Antibody substitutions against a putative Se/S carrier protein

The surface this antibody covers consists of several strands, their adjoining loops and one side of a helix, with charged side chains among hydrophobic ones. It belongs to a putative Se/S carrier protein-like domain-containing protein from Bacillota.

Target sequence: MTYFSTFFTHSGAIKFSKLCIDKGIPSDSGPVPRKLSSNCGIGVKFEYDGPHEDLYTEDMERVYTLENNVYTLIADYD

Starting antibody Fv: VH: QVQLVESGGGVVQPGRSLRLSCAASGFTFDDYYMHWVRQAPGKGLEWVAVMSDDGDYSDYVDSVKGRFTISRDNSKNTLYLQMNRLRAEDTAVYYCARELEVDWLSSSFDSSGGLDVWGQGTTVTVSS VL: DIQMTQSPSSLSASVGDRVTITCRASQGINKKLGWYQQKPGKAPKRLIYAASKLESGVPSRFSGSGSGTEFTLTISSVQPEDFVTYYCLQSLDFTLTFGGGTKVEIK

Predicted complex (target, then binder):
């Protein structure tokens, strides 16, 4: 499953990105598209065979799936 | 054509202020993160500051924190750098640059971010 | 802070030589690395993004490789216009860091 997560804080996004690197989870980080609104403006795309809740951190703000060329909101922790 | 044009550089005494402007054209300015990068005479490139596309996030290199303020006016397609309490070590050519917009819906996990378009620079000289 | 150590600081080459420039990151940055060329008196120009992807209009003699902490820019057969300065840039987070630069000089 391909996910895109936004974060409440810049440090939370960076921490999650490092967690993905450490666990060997394919991931990429960068600016959140303006249309997705985010408190910190950084997001992380990641590929994980399982529910995103396995990788939950307190800094996760919103989680989307990236299927069929669309963002689908699946979690909102705001 | 995509273009960034800096202005507002000049010669000032230490402790004074300058405001730099960066006029953007040829793209949707309010979709991009913007940066300032400087280069002292004969030296390498140094990242200075970032401003998010909506203006709500900014950050700075430690040596300018509390003295420099990055801002943007999306209605004018313009990025600003307010430089207060200038020091001799702030002497440099100042470039504005845009961060590459990321299309997360693409299947790539290799977007770099980074600075794809740069202005020509404006020179700031801080001397007695 | 992520520190970028670029080497060498300068090198000498003849036209046609293979040139290799390296950057090392103080921590893992995945593929969040770009390579920039700067001619005297000009703004930098991006050559490579995502560690290995060639920017449009950049000659195929330029190539990039690496992931994690070690990255390489290679010029397979250096041309007269390539005797300029090169920088790497890490972009893992929004607080970007340049390498110190490499000046490529004609032998």

Heavy-chain residues carry the prefix H:, light-chain residues L:, and target residues none. Numbering is sequential along each chain. All structures and binding effects here are computed, and none is measured by experiment. Each mutant is built on and compared with the running best, initially the starting design.

What does H:S106F + H:F109Y do? In CDR-H3, the backbone of H:Ser106 hydrogen-bonds to Lys45, while H:Phe109 lies against Pro26, Ser27, Lys45, Phe46 and Glu47.

Prediction: The pair destabilizes the complex. H:Phe106 meets Asn69, and H:Tyr109 adds hydrogen bonds to Phe46 and Glu47. However, the loop's bonding to Lys45 shifts and H:Ser111 loses its backbone bond to Asp28, which may outweigh the gains.

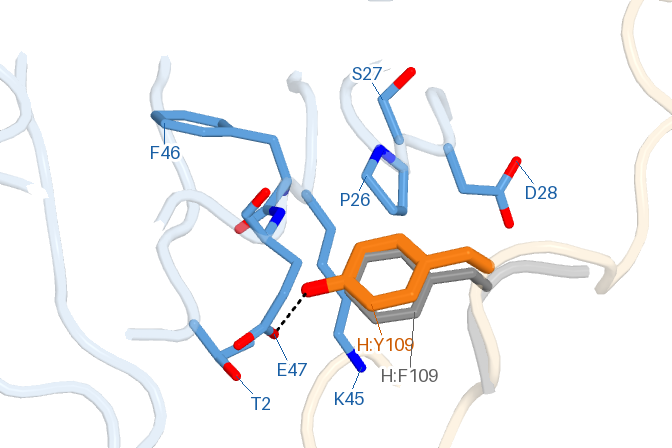
H:F109Y near Pro26, Lys45, Phe46 and Glu47, with the old side chain gray, the new one orange and target residues blue. The close-ups each come from a single predicted structure, whose polar contacts are dashed; some don't hold up in repeat predictions, and the text doesn't count them.

How does H:S108W + L:F94I fare? H:Ser108 bonds to Lys45 through its backbone, and L:Phe94 in CDR-L3 covers Pro31, Gly41 and Ile42.

Prediction: The complex is greatly destabilized. No reliable binding geometry emerges, so contacts cannot explain the loss.

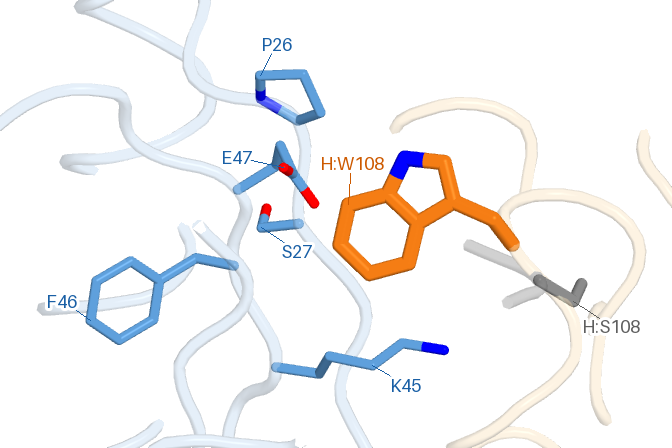
H:S108W with Pro26, Lys45 and Glu47.

What follows from H:D30L + L:L92I? H:Asp30 in CDR-H1 makes a salt bridge and a backbone hydrogen bond with Arg34. L:Leu92 in CDR-L3 grazes Ile14, Ser17 and Ser29.

Prediction: Stability is about unchanged, and the mutant is not kept. H:Leu30 lets go of Arg34, while L:Ile92 meets Ile42. Either the salt bridge contributes little or the new packing offsets its loss.

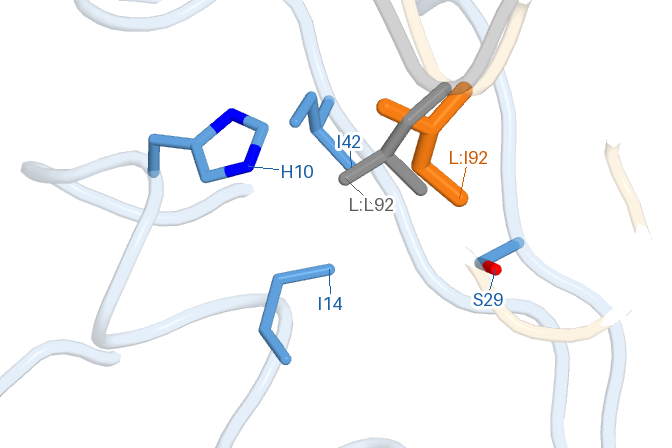
L:L92I among His10, Ile14, Ser29 and Ile42, with the old binder laid onto the new pose.

What about H:D53W + H:F109V? H:Asp53 in CDR-H2 skims Val32 and Arg34, and H:Phe109 spans the patch around Pro26 and Phe46.

Prediction: This mutant strongly destabilizes the complex, and its placement is uncertain. Valine may be too short to replace the ring, though the bulky tryptophan could also be responsible.

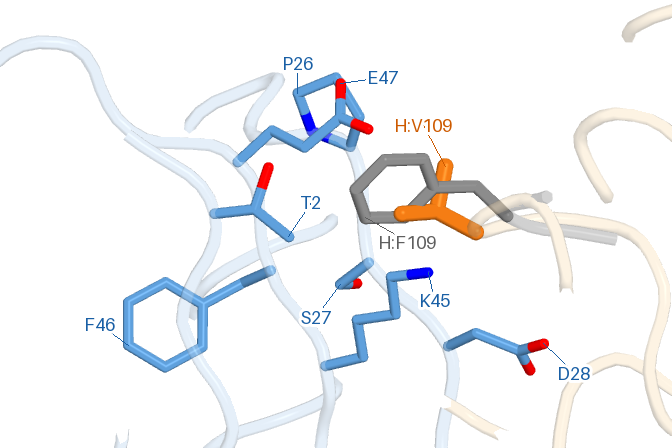
H:F109V with Pro26, Ser27, Phe46 and Glu47.

How does the complex respond to H:S108Q + L:Q27E? H:Ser108 has its backbone bond to Lys45, and L:Gln27 in CDR-L1 just reaches Lys18.

Prediction: It is about as stable as before, so the starting design stays. H:Gln108 keeps the bond, which needs no particular side chain. L:Glu27 forms a salt bridge with Lys18, perhaps gaining little because water competes for both charges.

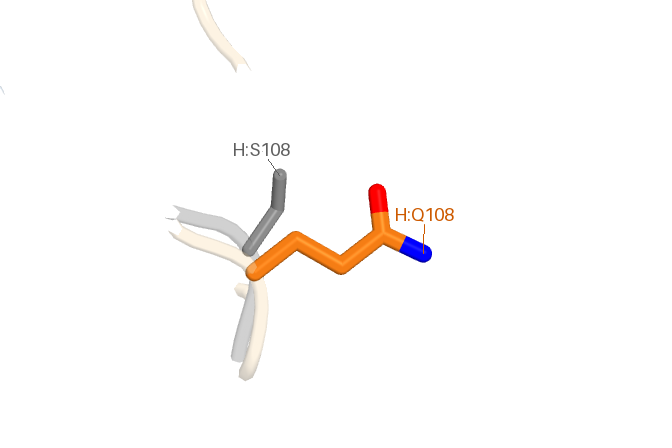
H:S108Q, with no target residue close enough to draw.

What is the effect of H:E99V + H:L105E? In CDR-H3, H:Glu99 brushes Pro31, and H:Leu105 nestles against Leu66, Asn69, Val70 and Tyr71.

Prediction: These substitutions destabilize the complex. H:Val99 has no lasting contact, H:Glu105 retains only Asn69, and neighboring H:Trp104 loses Tyr71. A carboxylate probably suits this largely hydrophobic patch poorly.

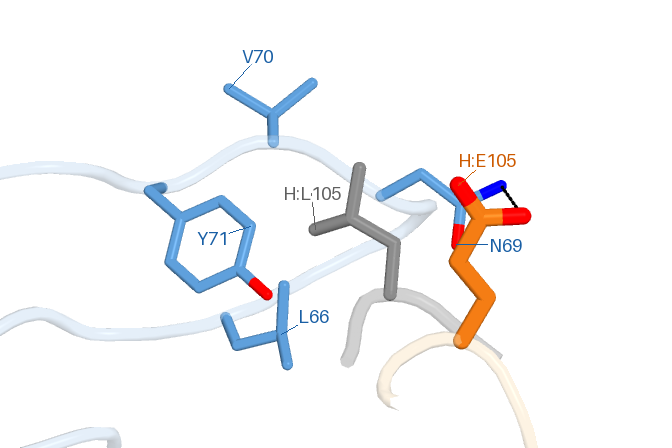
H:L105E beside Leu66, Asn69, Val70 and Tyr71.

What happens with H:Y33K + H:W104I? H:Tyr33 in CDR-H1 rests on Pro31 and bonds to the Gly41 backbone. H:Trp104 contacts Phe4, Asp28 through Gly30, Pro33 and Tyr71, and hydrogen-bonds to Pro31 and Lys45.

Prediction: Destabilization is severe, with no dependable pose. Losing broad aromatic surfaces and their side-chain hydrogen bonds is a plausible cause, but the substitutions cannot be judged separately.

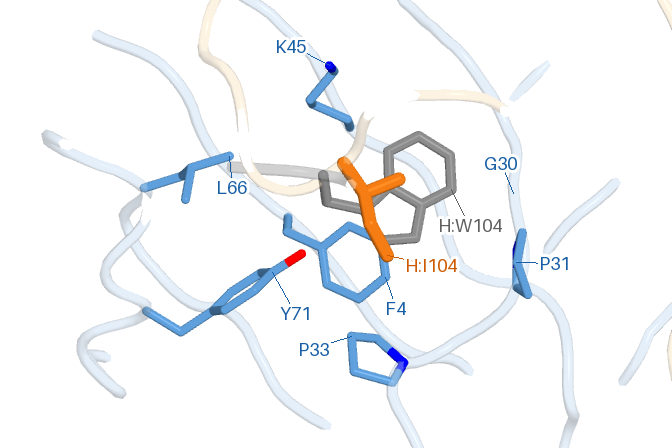
H:W104I with Phe4, Pro31, Pro33, Lys45 and Tyr71.

Where does H:D31E + L:L92G lead? H:Asp31 in CDR-H1 lightly touches Arg34, as L:Leu92 does Ile14, Ser17 and Ser29.

Prediction: The complex is destabilized. Neither new residue holds a steady contact. Such marginal losses explain little, although glycine might loosen CDR-L3.

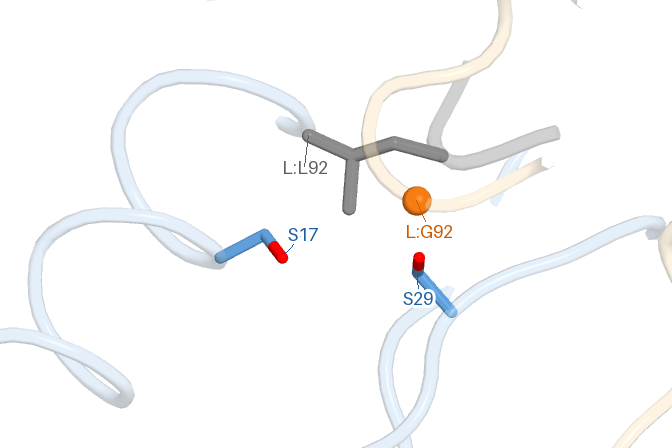
L:L92G near Ser17 and Ser29.

What does H:S108G + L:F94S do? H:Ser108 offers its backbone to Lys45, and the L:Phe94 ring sits on Pro31, Gly41 and Ile42.

Prediction: The pair stabilizes the complex and becomes the running best. H:Gly108 only grazes Asp28 and Lys45, and L:Ser94 keeps just Ile42. H:Ser106 loses its bond to Lys45, but H:Tyr33 gains one to the Val32 backbone, and H:Tyr57 settles on Cys40 and Gly41. The smaller residues may let the heavy chain seat better, though neither can be credited alone.

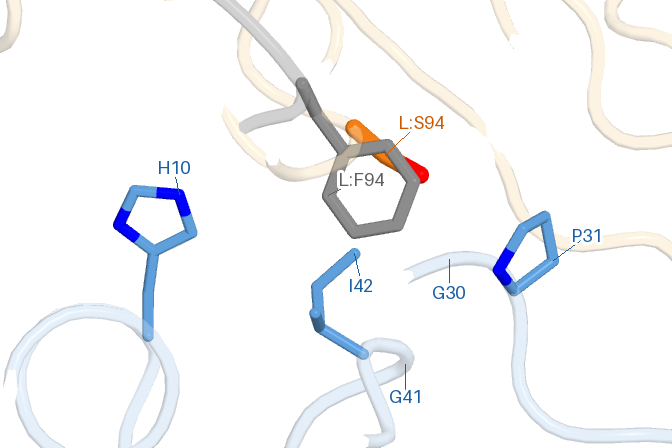
L:F94S with Pro31, Gly41 and Ile42.

How does H:S107N + H:S111R fare? In the running best, these CDR-H3 serines form hydrogen bonds: H:Ser107 to Lys45 through its backbone, and H:Ser111 to Asp28 through both backbone and hydroxyl.

Prediction: It destabilizes the complex by a wide margin. H:Asn107 scarcely reaches Lys45, H:Arg111 keeps only the backbone bond, and light-chain bonds to Ser27 and His10 disappear. A small hydroxyl may fit beside Asp28 better than a long side chain, even one of complementary charge.

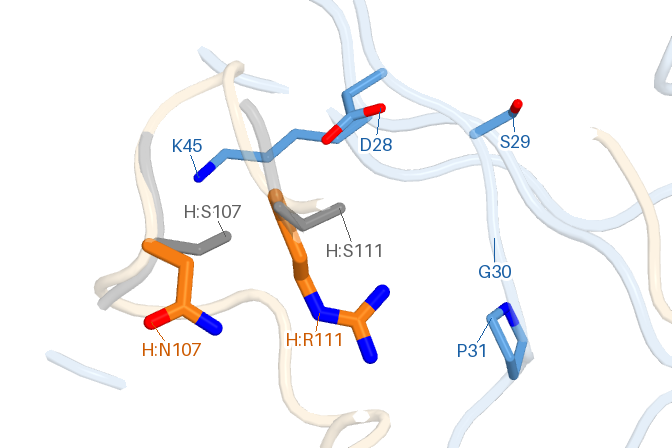
H:S111R and H:S107N with Asp28, Ser29 and Lys45.

What comes of H:D30W + H:S107D? The backbones of H:Asp30 and H:Ser107 bond to Arg34 and Lys45, respectively.

Prediction: A large destabilization results. H:Trp30 keeps its bond and leans on Arg34, but H:Asp107 disengages, and H:Tyr33, H:Tyr57 and H:Trp104 each lose contact in places. A change in CDR-H3 shape may be spreading across the interface.

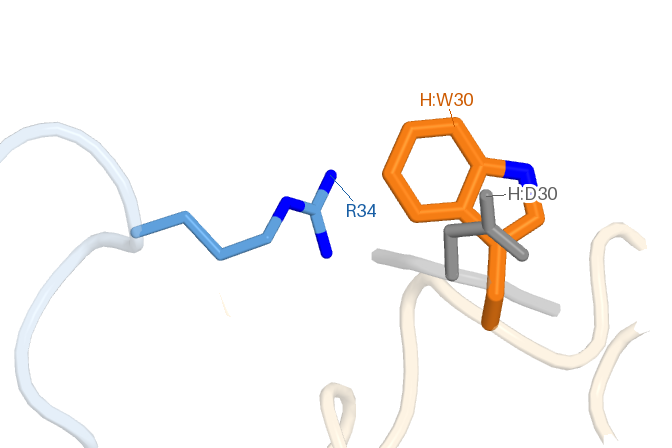
H:D30W beside Arg34.

What about H:Y57K + H:S107Q? H:Tyr57 in CDR-H2 covers Cys40 and Gly41, while H:Ser107 bonds to Lys45.

Prediction: The complex is strongly destabilized. H:Lys57 and H:Gln107 make only faint contact with Gly41 and Lys45, respectively, and H:Trp104 shifts, losing its backbone bond. Asparagine, aspartate and glutamine all forfeit the H:Ser107 bond, suggesting that serine supports the loop's shape, though none is tested alone.

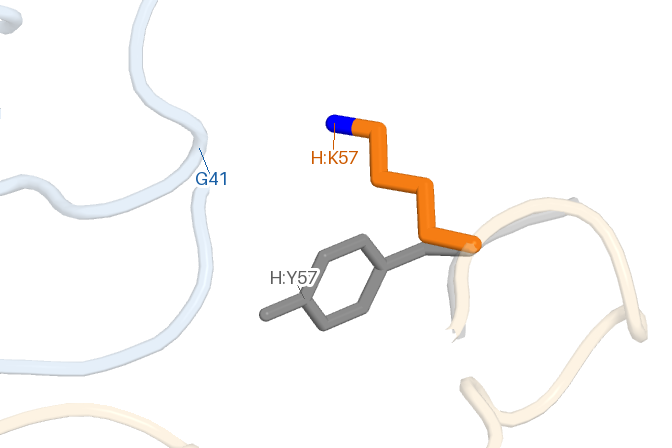
H:Y57K near Gly41, with the old binder laid onto the new pose.

What is the effect of H:V102A + L:D93S? H:Val102 in CDR-H3 brushes Pro31. L:Asp93 in CDR-L3 hydrogen-bonds to His10 and lies against it, Ile14 and Ile42.

Prediction: The mutant greatly destabilizes the complex and cannot be placed reliably. Serine may be a poorer partner for His10, or alanine may give CDR-H3 less support.

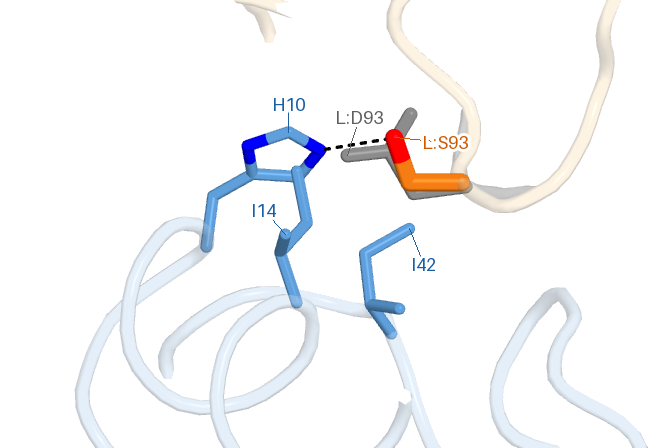
L:D93S with His10, Ile14 and Ile42.

What follows from H:D30T + H:S111L? H:Asp30 has a backbone bond to Arg34, and H:Ser111 holds Asp28 by backbone and side chain.

Prediction: The complex is sharply destabilized, leaving no trustworthy geometry. Since H:Asp30 is replaced without net cost in an earlier mutant, suspicion falls on H:Leu111, which is bulkier than serine and has no hydroxyl for Asp28.

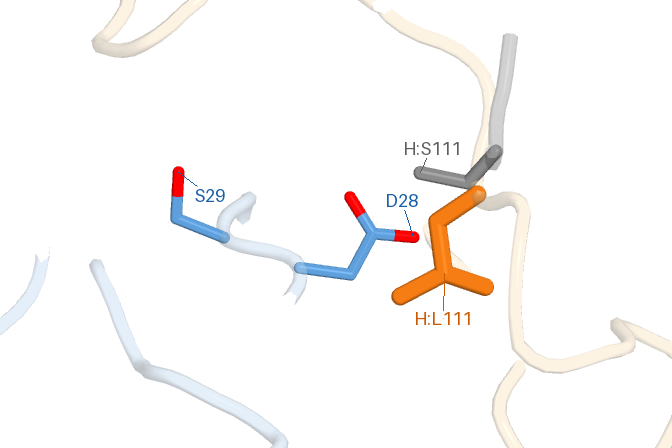
H:S111L with Asp28 and Ser29.

How does the complex respond to H:L105F + L:L92I? H:Leu105 occupies the patch around Leu66 and Tyr71, and the L:Leu92 backbone now bonds to Ser29.

Prediction: It is heavily destabilized. H:Phe105 touches the same residues, while L:Ile92 trades the Ser29 bond for contact with Ile14. H:Asp53 and H:Asp54 gain salt bridges to Arg34, but H:Tyr33 loses Gly41 and H:Tyr57 loses Cys40. The larger ring may tilt the antibody, although L:L92I could also matter more in this background than before.

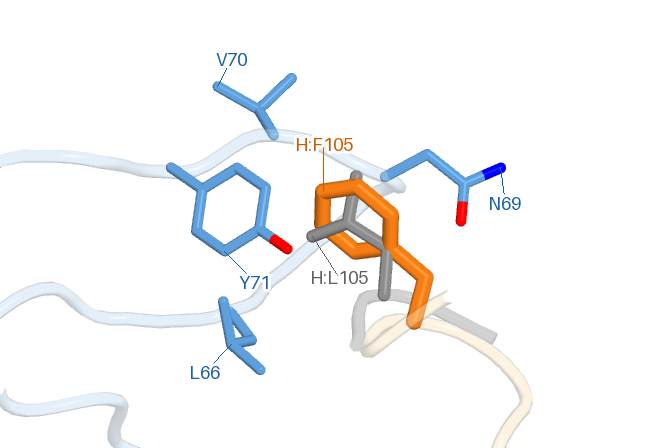
H:L105F against Leu66, Asn69, Val70 and Tyr71.

What happens with H:D59G + H:D110F? H:Asp59 in CDR-H2 just reaches His10, and H:Asp110 in CDR-H3 skims Asp28.

Prediction: The pair severely destabilizes the complex, and the pose is unresolved. The slight original contacts do not explain a loss this large.

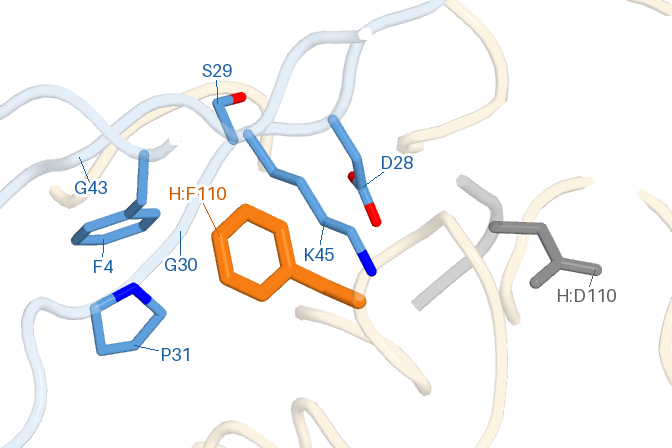
H:D110F near Phe4, Asp28, Pro31 and Lys45, with the mutant laid onto the earlier design's pose.

Where does H:D54G + L:T95N lead? H:Asp54 in CDR-H2 grazes Arg34, while L:Thr95 in CDR-L3 touches and hydrogen-bonds to His10.

Prediction: These substitutions stabilize the complex and are kept. H:Gly54 still grazes Arg34, and L:Asn95 rests on His10 without the hydrogen bond. The contacts do not account for the gain.

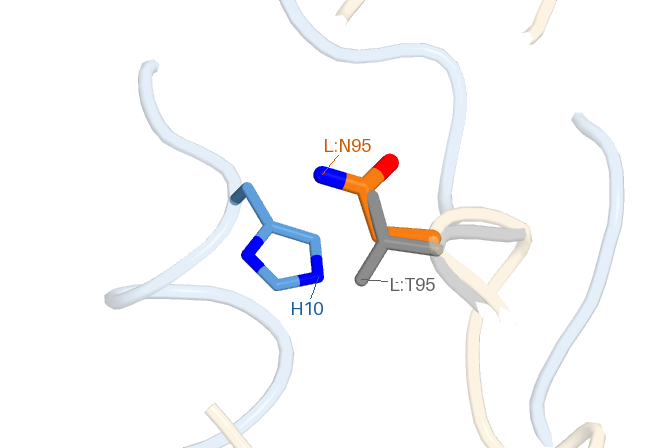
L:T95N beside His10.

The best design overall carries H:D54G + H:S108G + L:F94S + L:T95N. Together these are predicted to stabilize the complex greatly relative to the start, with moderate confidence in the modelled interface.

Final sequence: VH: QVQLVESGGGVVQPGRSLRLSCAASGFTFDDYYMHWVRQAPGKGLEWVAVMSDGGDYSDYVDSVKGRFTISRDNSKNTLYLQMNRLRAEDTAVYYCARELEVDWLSSGFDSSGGLDVWGQGTTVTVSS VL: DIQMTQSPSSLSASVGDRVTITCRASQGINKKLGWYQQKPGKAPKRLIYAASKLESGVPSRFSGSGSGTEFTLTISSVQPEDFVTYYCLQSLDSNLTFGGGTKVEIK

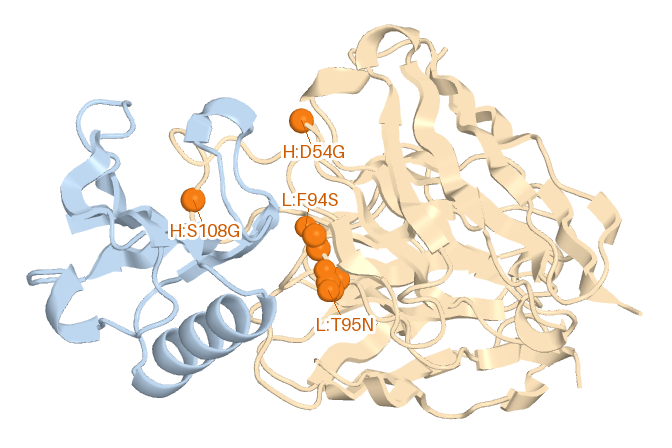
The final complex, with the target pale blue, the binder pale orange and side chains that differ from the start as orange spheres.

Against this target, the predictions favor an interface carried by hydrophobic CDR-H3 side chains: the broad ring of H:Trp104 among Phe4, Pro33 and Tyr71, aliphatic H:Leu105 by Leu66, and aromatic H:Phe109 by Pro26 and Phe46. Small polar residues complement them, with H:Ser107 bonding to Lys45 and H:Ser111 to Asp28, which also pairs with positively charged L:Lys32. The rings of H:Tyr33 and H:Tyr57 cover the loop around Gly41, and L:Asp93 gives His10 a hydrogen-bond partner.

The predicted gains lie beside these anchors, in glycine at H:54 and H:108 and compact polar residues at L:94 and L:95. Because the substitutions come in pairs, each individual preference remains an inference. The predictions argue against removing the heavy-chain aromatic anchors, putting negative charge or a ring at H:105, enlarging H:Ser107 or H:Ser111, and assuming that an extra salt bridge or hydrogen bond will stabilize the complex.